# Designing a minibinder for a LysM domain-containing protein

The target is a LysM domain-containing protein from a termite gut metagenome.

Target sequence: MKKVAVLSNQTLYDLAVQHYGTVEATGELFALNPDIRNTPEREDFCFDLPIQPGEIVMNEESRLIKKNRVKELSDKEITTWQEL

Starting binder sequence: MDERLEKIIKEGEKEFDKLIDKAEKEGVKVNVKKIKREFRRAFRRIVLRVFKKLKDVGLSKEDIDEILKEMQKQMLKVLEAIVKLAHQQ

Predicted starting complex, target first:
Amino acid sequence: MKKVAVLSNQTLYDLAVQHYGTVEATGELFALNPDIRNTPEREDFCFDLPIQPGEIVMNEESRLIKKNRVKELSDKEITTWQEL
Amino acid sequence: MDERLEKIIKEGEKEFDKLIDKAEKEGVKVNVKKIKREFRRAFRRIVLRVFKKLKDVGLSKEDIDEILKEMQKQMLKVLEAIVKLAHQQ
């Protein structure tokens, strides 16, 4: 397990792409981070809204990791949320 | 608009419509028109945002296509879960 940063305007999908190279990891990330919150905070967590910036836990040994894609993304920031 | 991107979006919309139509035939009474409209909008919005960002950061075309297809599958799973919850009412 390792800690990774949550950036502004970053959704859980963005974190899955950034650190695993695939959105298939969204469920694993959610399970590993039961205290995860949106920003602004909501009653129900919403997967397509931004995550509160800070840190989350990932499994750096997960079989879901697409190593080729993660290497290509290692110096990029995957942040896709835009307000209207 | 990239033709491959538009194809992925349209294929996803077709799969969403099939899932919702099947649920309606099985007696699940959800607001079919609202769910189709809202889910199509959300899917299209998310895919376009992810596509633009991945292209801007220089990811290969092959990896971008694979990620978008994975996103289509993941969002179909979300829709399936929503329909199942509605069925349990």

Nothing here was tested at the bench: all structures and effects on binding are a model's predictions.

## Helix 2 and the target's loops

Problem: What happens when the binder's Lys53, in helix 2, is mutated to Met?

Solution: The candidate ranks lower, so the starting design remains the parent, the best design so far. Lys53 hydrogen bonds to the backbone of target Glu77 and lies against target Ile78 and Thr80. Met has similar reach but cannot donate that bond, which may explain why the model finds no reliable placement for this binder.

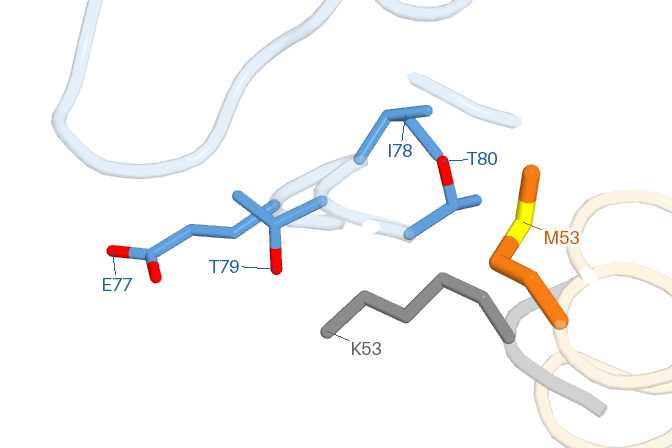
Binder Lys53 to Met near target Glu77, Ile78 and Thr80, with the old side chain gray, the new one orange and target residues blue. Only one of the repeated predictions is pictured each time, with dashes for its possible hydrogen bonds; the discussion ignores those that don't recur across predictions.

Problem: How does the binder respond to Ala42 to Arg, earlier in helix 2?

Solution: It is predicted to bind far better and becomes the parent. Ala42 only grazes target Asp48, whereas the long, positive Arg forms a salt bridge with it, the likely source of the gain. Binder Arg45, Arg49 and Met71 also pick up packing against target Trp81, Gln82 and Tyr13, respectively.

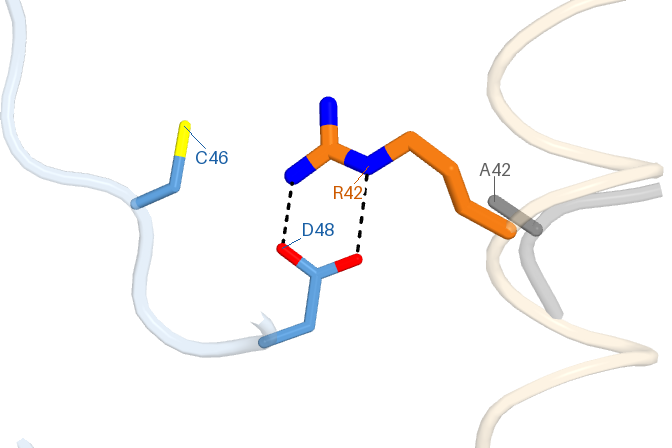
Binder Ala42 to Arg beside target Cys46 and Asp48.

## Where helices 2 and 3 meet the target

Problem: What follows from combining the binder mutations Leu54 to Tyr in helix 2 with Glu66 to Ala and Glu70 to Met in helix 3?

Solution: This candidate ranks far lower and is dropped. In the parent, Leu54 brushes target Val17 and Ile78, both glutamates form salt bridges with target Arg69, and Glu70 hydrogen bonds to target Thr22. The candidate has no trustworthy pose. Losing two acids and adding a bulky ring could each matter, but their effects cannot be separated.

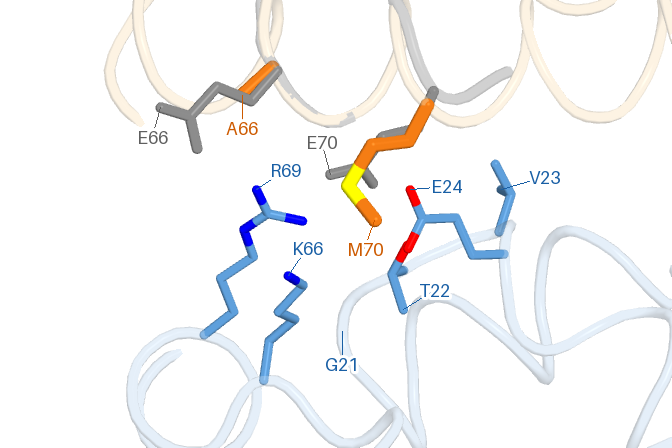
Binder Glu70 to Met and Glu66 to Ala, overlaid on the parent's pose, near target Thr22, Glu24 and Arg69.

Problem: How does the binder fare with Lys53 to Val, Val57 to Leu and Glu66 to Asp?

Solution: The trio is expected to hurt greatly, and the parent stays. Val53 touches target Thr80 but loses Glu77 and Ile78. Leu57 keeps its packing on target Lys76 and Ile78, adding a backbone hydrogen bond to Lys76, while Asp66 still pairs with target Arg69. Binder Gln74 also leaves target Val23 and Glu24. Losing the lysine is a plausible cause, though it is not isolated here.

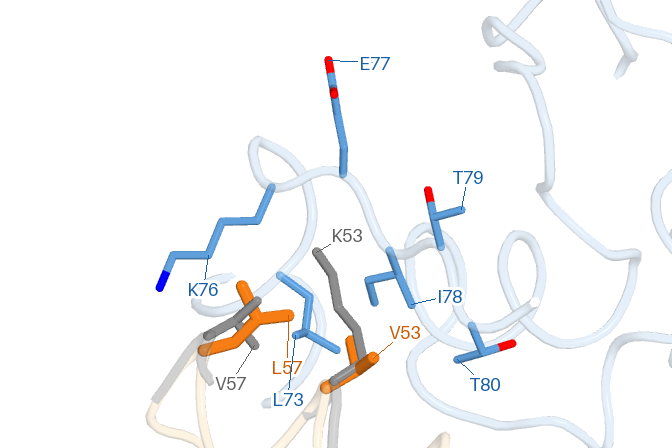
Binder Val57 to Leu and Lys53 to Val along target Lys76 to Thr80.

## Helix 3 and the loop before it

Problem: Does reversing a charge with Lys84 to Glu, late in the binder's helix 3, matter?

Solution: The ranking is essentially unchanged, and the mutation is not kept. Neither side chain makes lasting contact with the target, so the charge probably has little to act on.

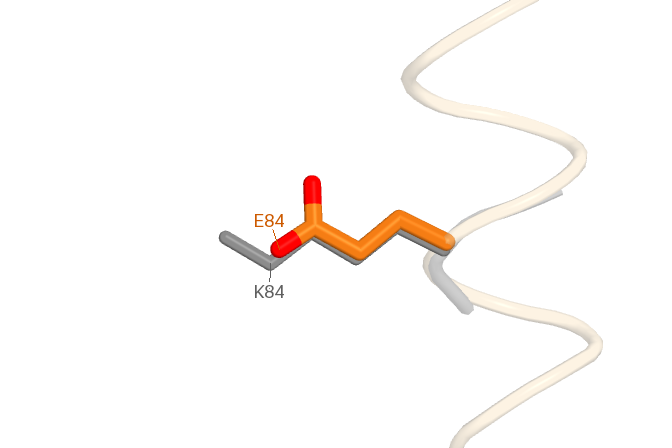
Binder Lys84 to Glu, with no target residue close enough to be drawn.

Problem: What does Gln74 to Ala do in the same binder helix?

Solution: The mutation is expected to help and is carried forward. Gln74 rests on target Val23 and Glu24, while Ala only skims Tyr13 and Val23. Binder Glu70 now packs against target Thr22 and Val23 and hydrogen bonds to the Val23 backbone, although binder Ile46 loses touch with Tyr13. The smaller side chain may give its neighbor room to settle.

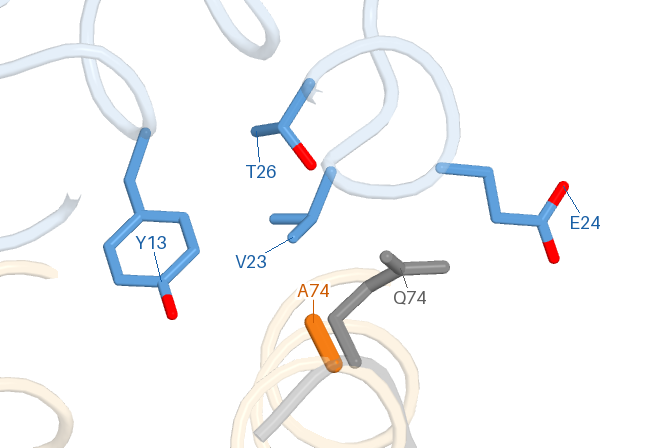
Binder Gln74 to Ala near target Tyr13, Val23 and Glu24.

Problem: What is the effect of Leu59 to Phe, in the loop between the binder's helices 2 and 3?

Solution: Predicted binding is far worse, so Leu stays. Leu59 nestles against Glu72 and Leu73 in a target helix, and with Phe the model cannot place the binder with confidence. Both are hydrophobic, which suggests that this spot selects for size and shape too.

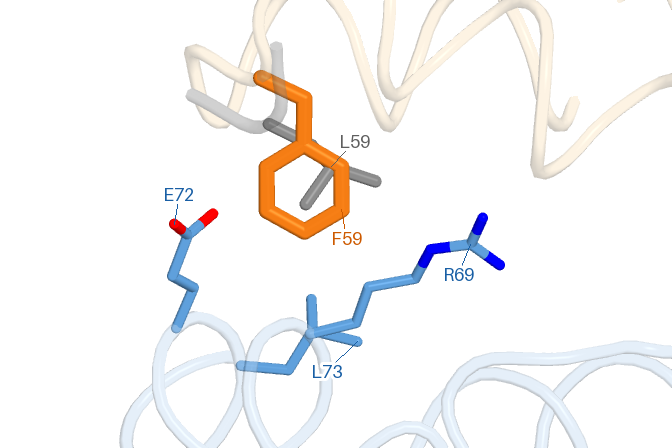
Binder Leu59 to Phe beside target Arg69, Glu72 and Leu73.

Problem: What if the binder takes Leu59 to Arg, Ile67 to Glu and Glu70 to Met together?

Solution: The combination is predicted to destabilize the complex severely and is discarded. It puts charges where Leu59 meets target Leu73 and where Ile67 meets target Val17 and Arg69. It also removes Glu70's hydrogen bonds and salt bridge. No dependable pose emerges, and any of the three could be responsible.

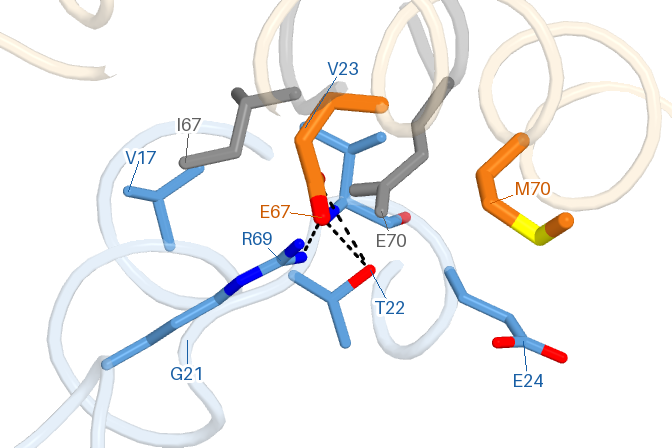
Binder Glu70 to Met and Ile67 to Glu near target Val17, Thr22, Val23 and Arg69.

## Around target Tyr13, Thr22 and Glu77

Problem: How does Val78 to Glu, in the binder's helix 3, compare with the parent?

Solution: The two rank about level, and the parent is retained. Val78 makes only glancing contact with target Tyr13, and Glu finds no steady partner. Packing on Tyr13 passes from binder Met71 to Ala74, so little seems gained or lost overall.

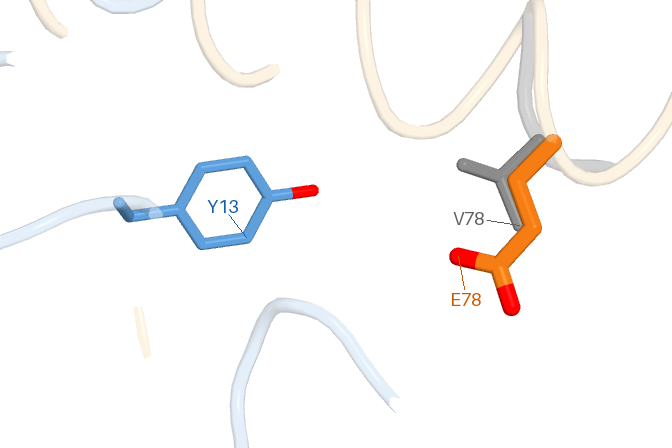
Binder Val78 to Glu near target Tyr13.

Problem: What comes of mutating the binder's Lys53 to Asn?

Solution: The candidate is predicted to bind far worse and is set aside. Asn loses the hydrogen bond to target Glu77 and hardly reaches Thr80 and Gln82, while binder Val57 slips off target Ile78. Asn can donate hydrogen bonds but is short, and Met is long but no donor. The position apparently needs both reach and a donor tip.

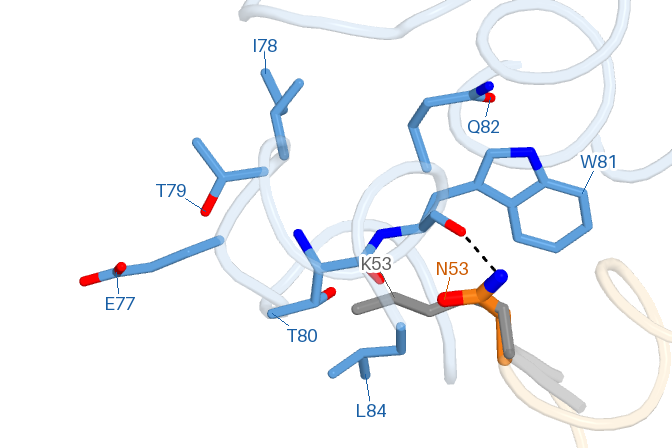
Binder Lys53 to Asn near target Glu77, Ile78, Thr80 and Gln82.

Problem: Where does Glu70 to Gln, in helix 3, leave the binder?

Solution: It ranks far below the parent, which keeps Glu. Gln merely packs on target Glu24, giving up the salt bridge to Arg69 and the hydrogen bonds to Thr22 and the Val23 backbone. Neutralizing the acid removes a like-charge pairing with Glu24, but the carboxylate's favorable contacts seem to be worth much more.

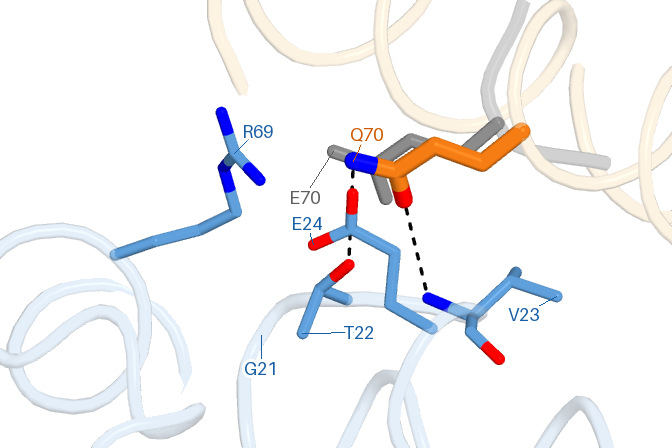
Binder Glu70 to Gln among target Thr22, Val23, Glu24 and Arg69.

Problem: And how does Val78 to Thr affect the binder?

Solution: This mutation is expected to hurt and is not adopted. Thr loses Val's faint touch on target Tyr13. Glu lost it too without penalty, so the contacts do not explain the drop.

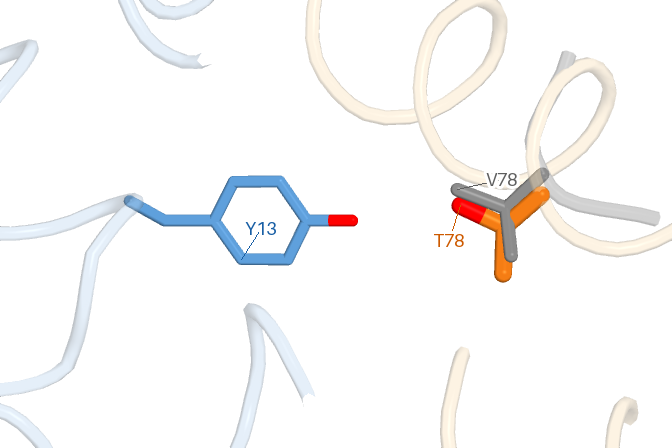
Binder Val78 to Thr near target Tyr13.

## Around target Tyr13, Asp48 and Arg69

Problem: What results from the binder mutations Val50 to Met in helix 2, with Met75 to Arg and Val78 to Glu in helix 3?

Solution: Together they are predicted to stabilize the complex, and this candidate becomes the parent. Val50 scarcely meets target Thr80, but the longer, flexible Met spreads across Tyr13, Asp14, Val17 and Thr80. Arg75 trades Met's packing on target Tyr13 for a salt bridge with Asp48. Glu78 hydrogen bonds to target Tyr13 and packs against it and Phe47, and binder Ile46 regains Tyr13. Glu78 alone made no difference, so any benefit from it probably depends on the other mutations.

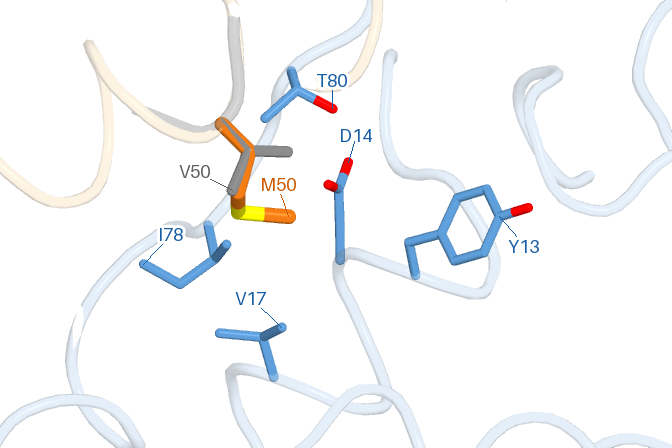
Binder Val50 to Met near target Tyr13, Asp14, Val17 and Thr80.

Problem: How does Ile46 to Tyr, in the binder's helix 2, turn out?

Solution: The ranking falls sharply, and Ile is kept. Like Ile, Tyr contacts target Tyr13 and Asp48, and it adds Thr11 and Thr80. However, binder Met50 and Met71 both lose Tyr13, while Ala74 and Arg75 move against it. The ring may disturb a well-fitted cluster, so touching more residues need not be an advantage.

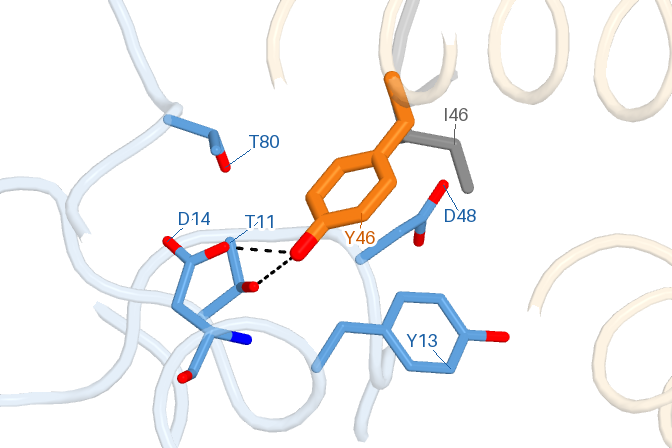
Binder Ile46 to Tyr near target Thr11, Tyr13, Asp48 and Thr80.

Problem: What do Met50 to Asn, Glu70 to Gln and Arg75 to Met do to the binder?

Solution: Far worse binding is predicted, and the parent stands. Asn50 keeps only target Thr80. Gln70 holds its hydrogen bonds this time but lacks the salt bridge to target Arg69. Met75 gives up target Asp48, which binder Arg45 picks up, and binder Glu78 loses its hydrogen bond to Tyr13. Gln70 was costly alone, but its share here is unknown.

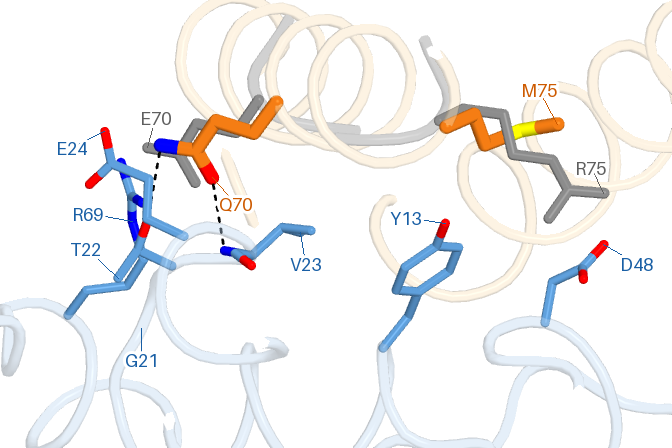
Binder Glu70 to Gln and Arg75 to Met near target Tyr13, Thr22, Asp48 and Arg69.

Problem: How does the binder fare with Leu59 to Val, Glu70 to Asp and Arg75 to Lys?

Solution: The candidate ranks far lower and is not carried forward. Val59 keeps target Glu72 but loses Leu73. Asp70 retains target Thr22 and Arg69 but loses Val23, and Lys75 makes no salt bridge with target Asp48. Binder Asp63 also parts from Arg69. Each replacement is chemically similar but shorter, which suggests that reach matters, though no single mutation can be blamed.

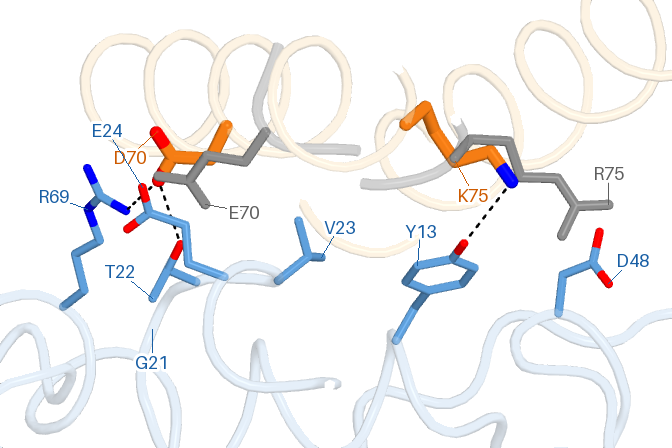
Binder Glu70 to Asp and Arg75 to Lys near target Val23, Asp48 and Arg69.

## What this target wants from a binder

The best design carries Ala42 to Arg, Val50 to Met, Gln74 to Ala, Met75 to Arg and Val78 to Glu. It ranks far above the start, and its interface is predicted with confidence.

Final binder sequence: MDERLEKIIKEGEKEFDKLIDKAEKEGVKVNVKKIKREFRRRFRRIVLRMFKKLKDVGLSKEDIDEILKEMQKARLKELEAIVKLAHQQ

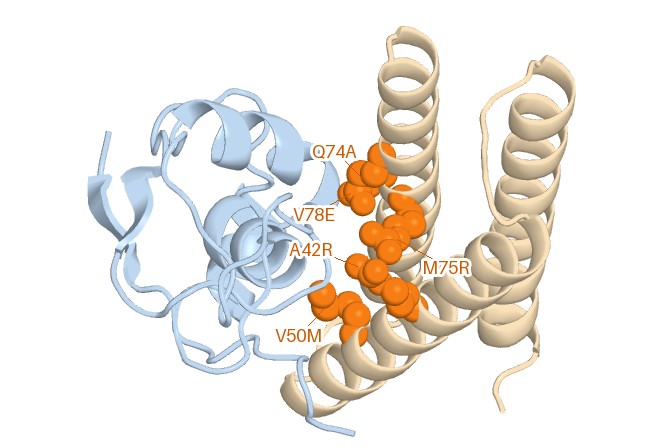
The final complex, with the target pale blue, the binder pale orange and the side chains that differ from the start as orange spheres.

The predictions favor matching charges at two sites. Target Asp48 pairs with binder Arg42, the largest single gain, and with Arg75. Target Arg69 pairs with binder Asp63, Glu66 and Glu70, the last of which also hydrogen bonds to target Thr22 and Val23. On the target's Glu77 to Gln82 loop, they favor long hydrogen-bond donors, with binder Lys53 and Arg49 reaching the backbone.

Elsewhere the favored design uses nonaromatic hydrophobic side chains: binder Ile46, Met50, Ile67 and Met71 around target Tyr13 and Val17, and Leu59 against target Leu73. Small Ala suits binder position 74, Glu78 meets target Tyr13 in the company of Met50 and Arg75, and position 84 tolerates either charge tried.

The predictions argue against aromatic rings at binder positions 46 and 59, Thr at 78, shortening or neutralizing Lys53, and removing the charge of Glu70.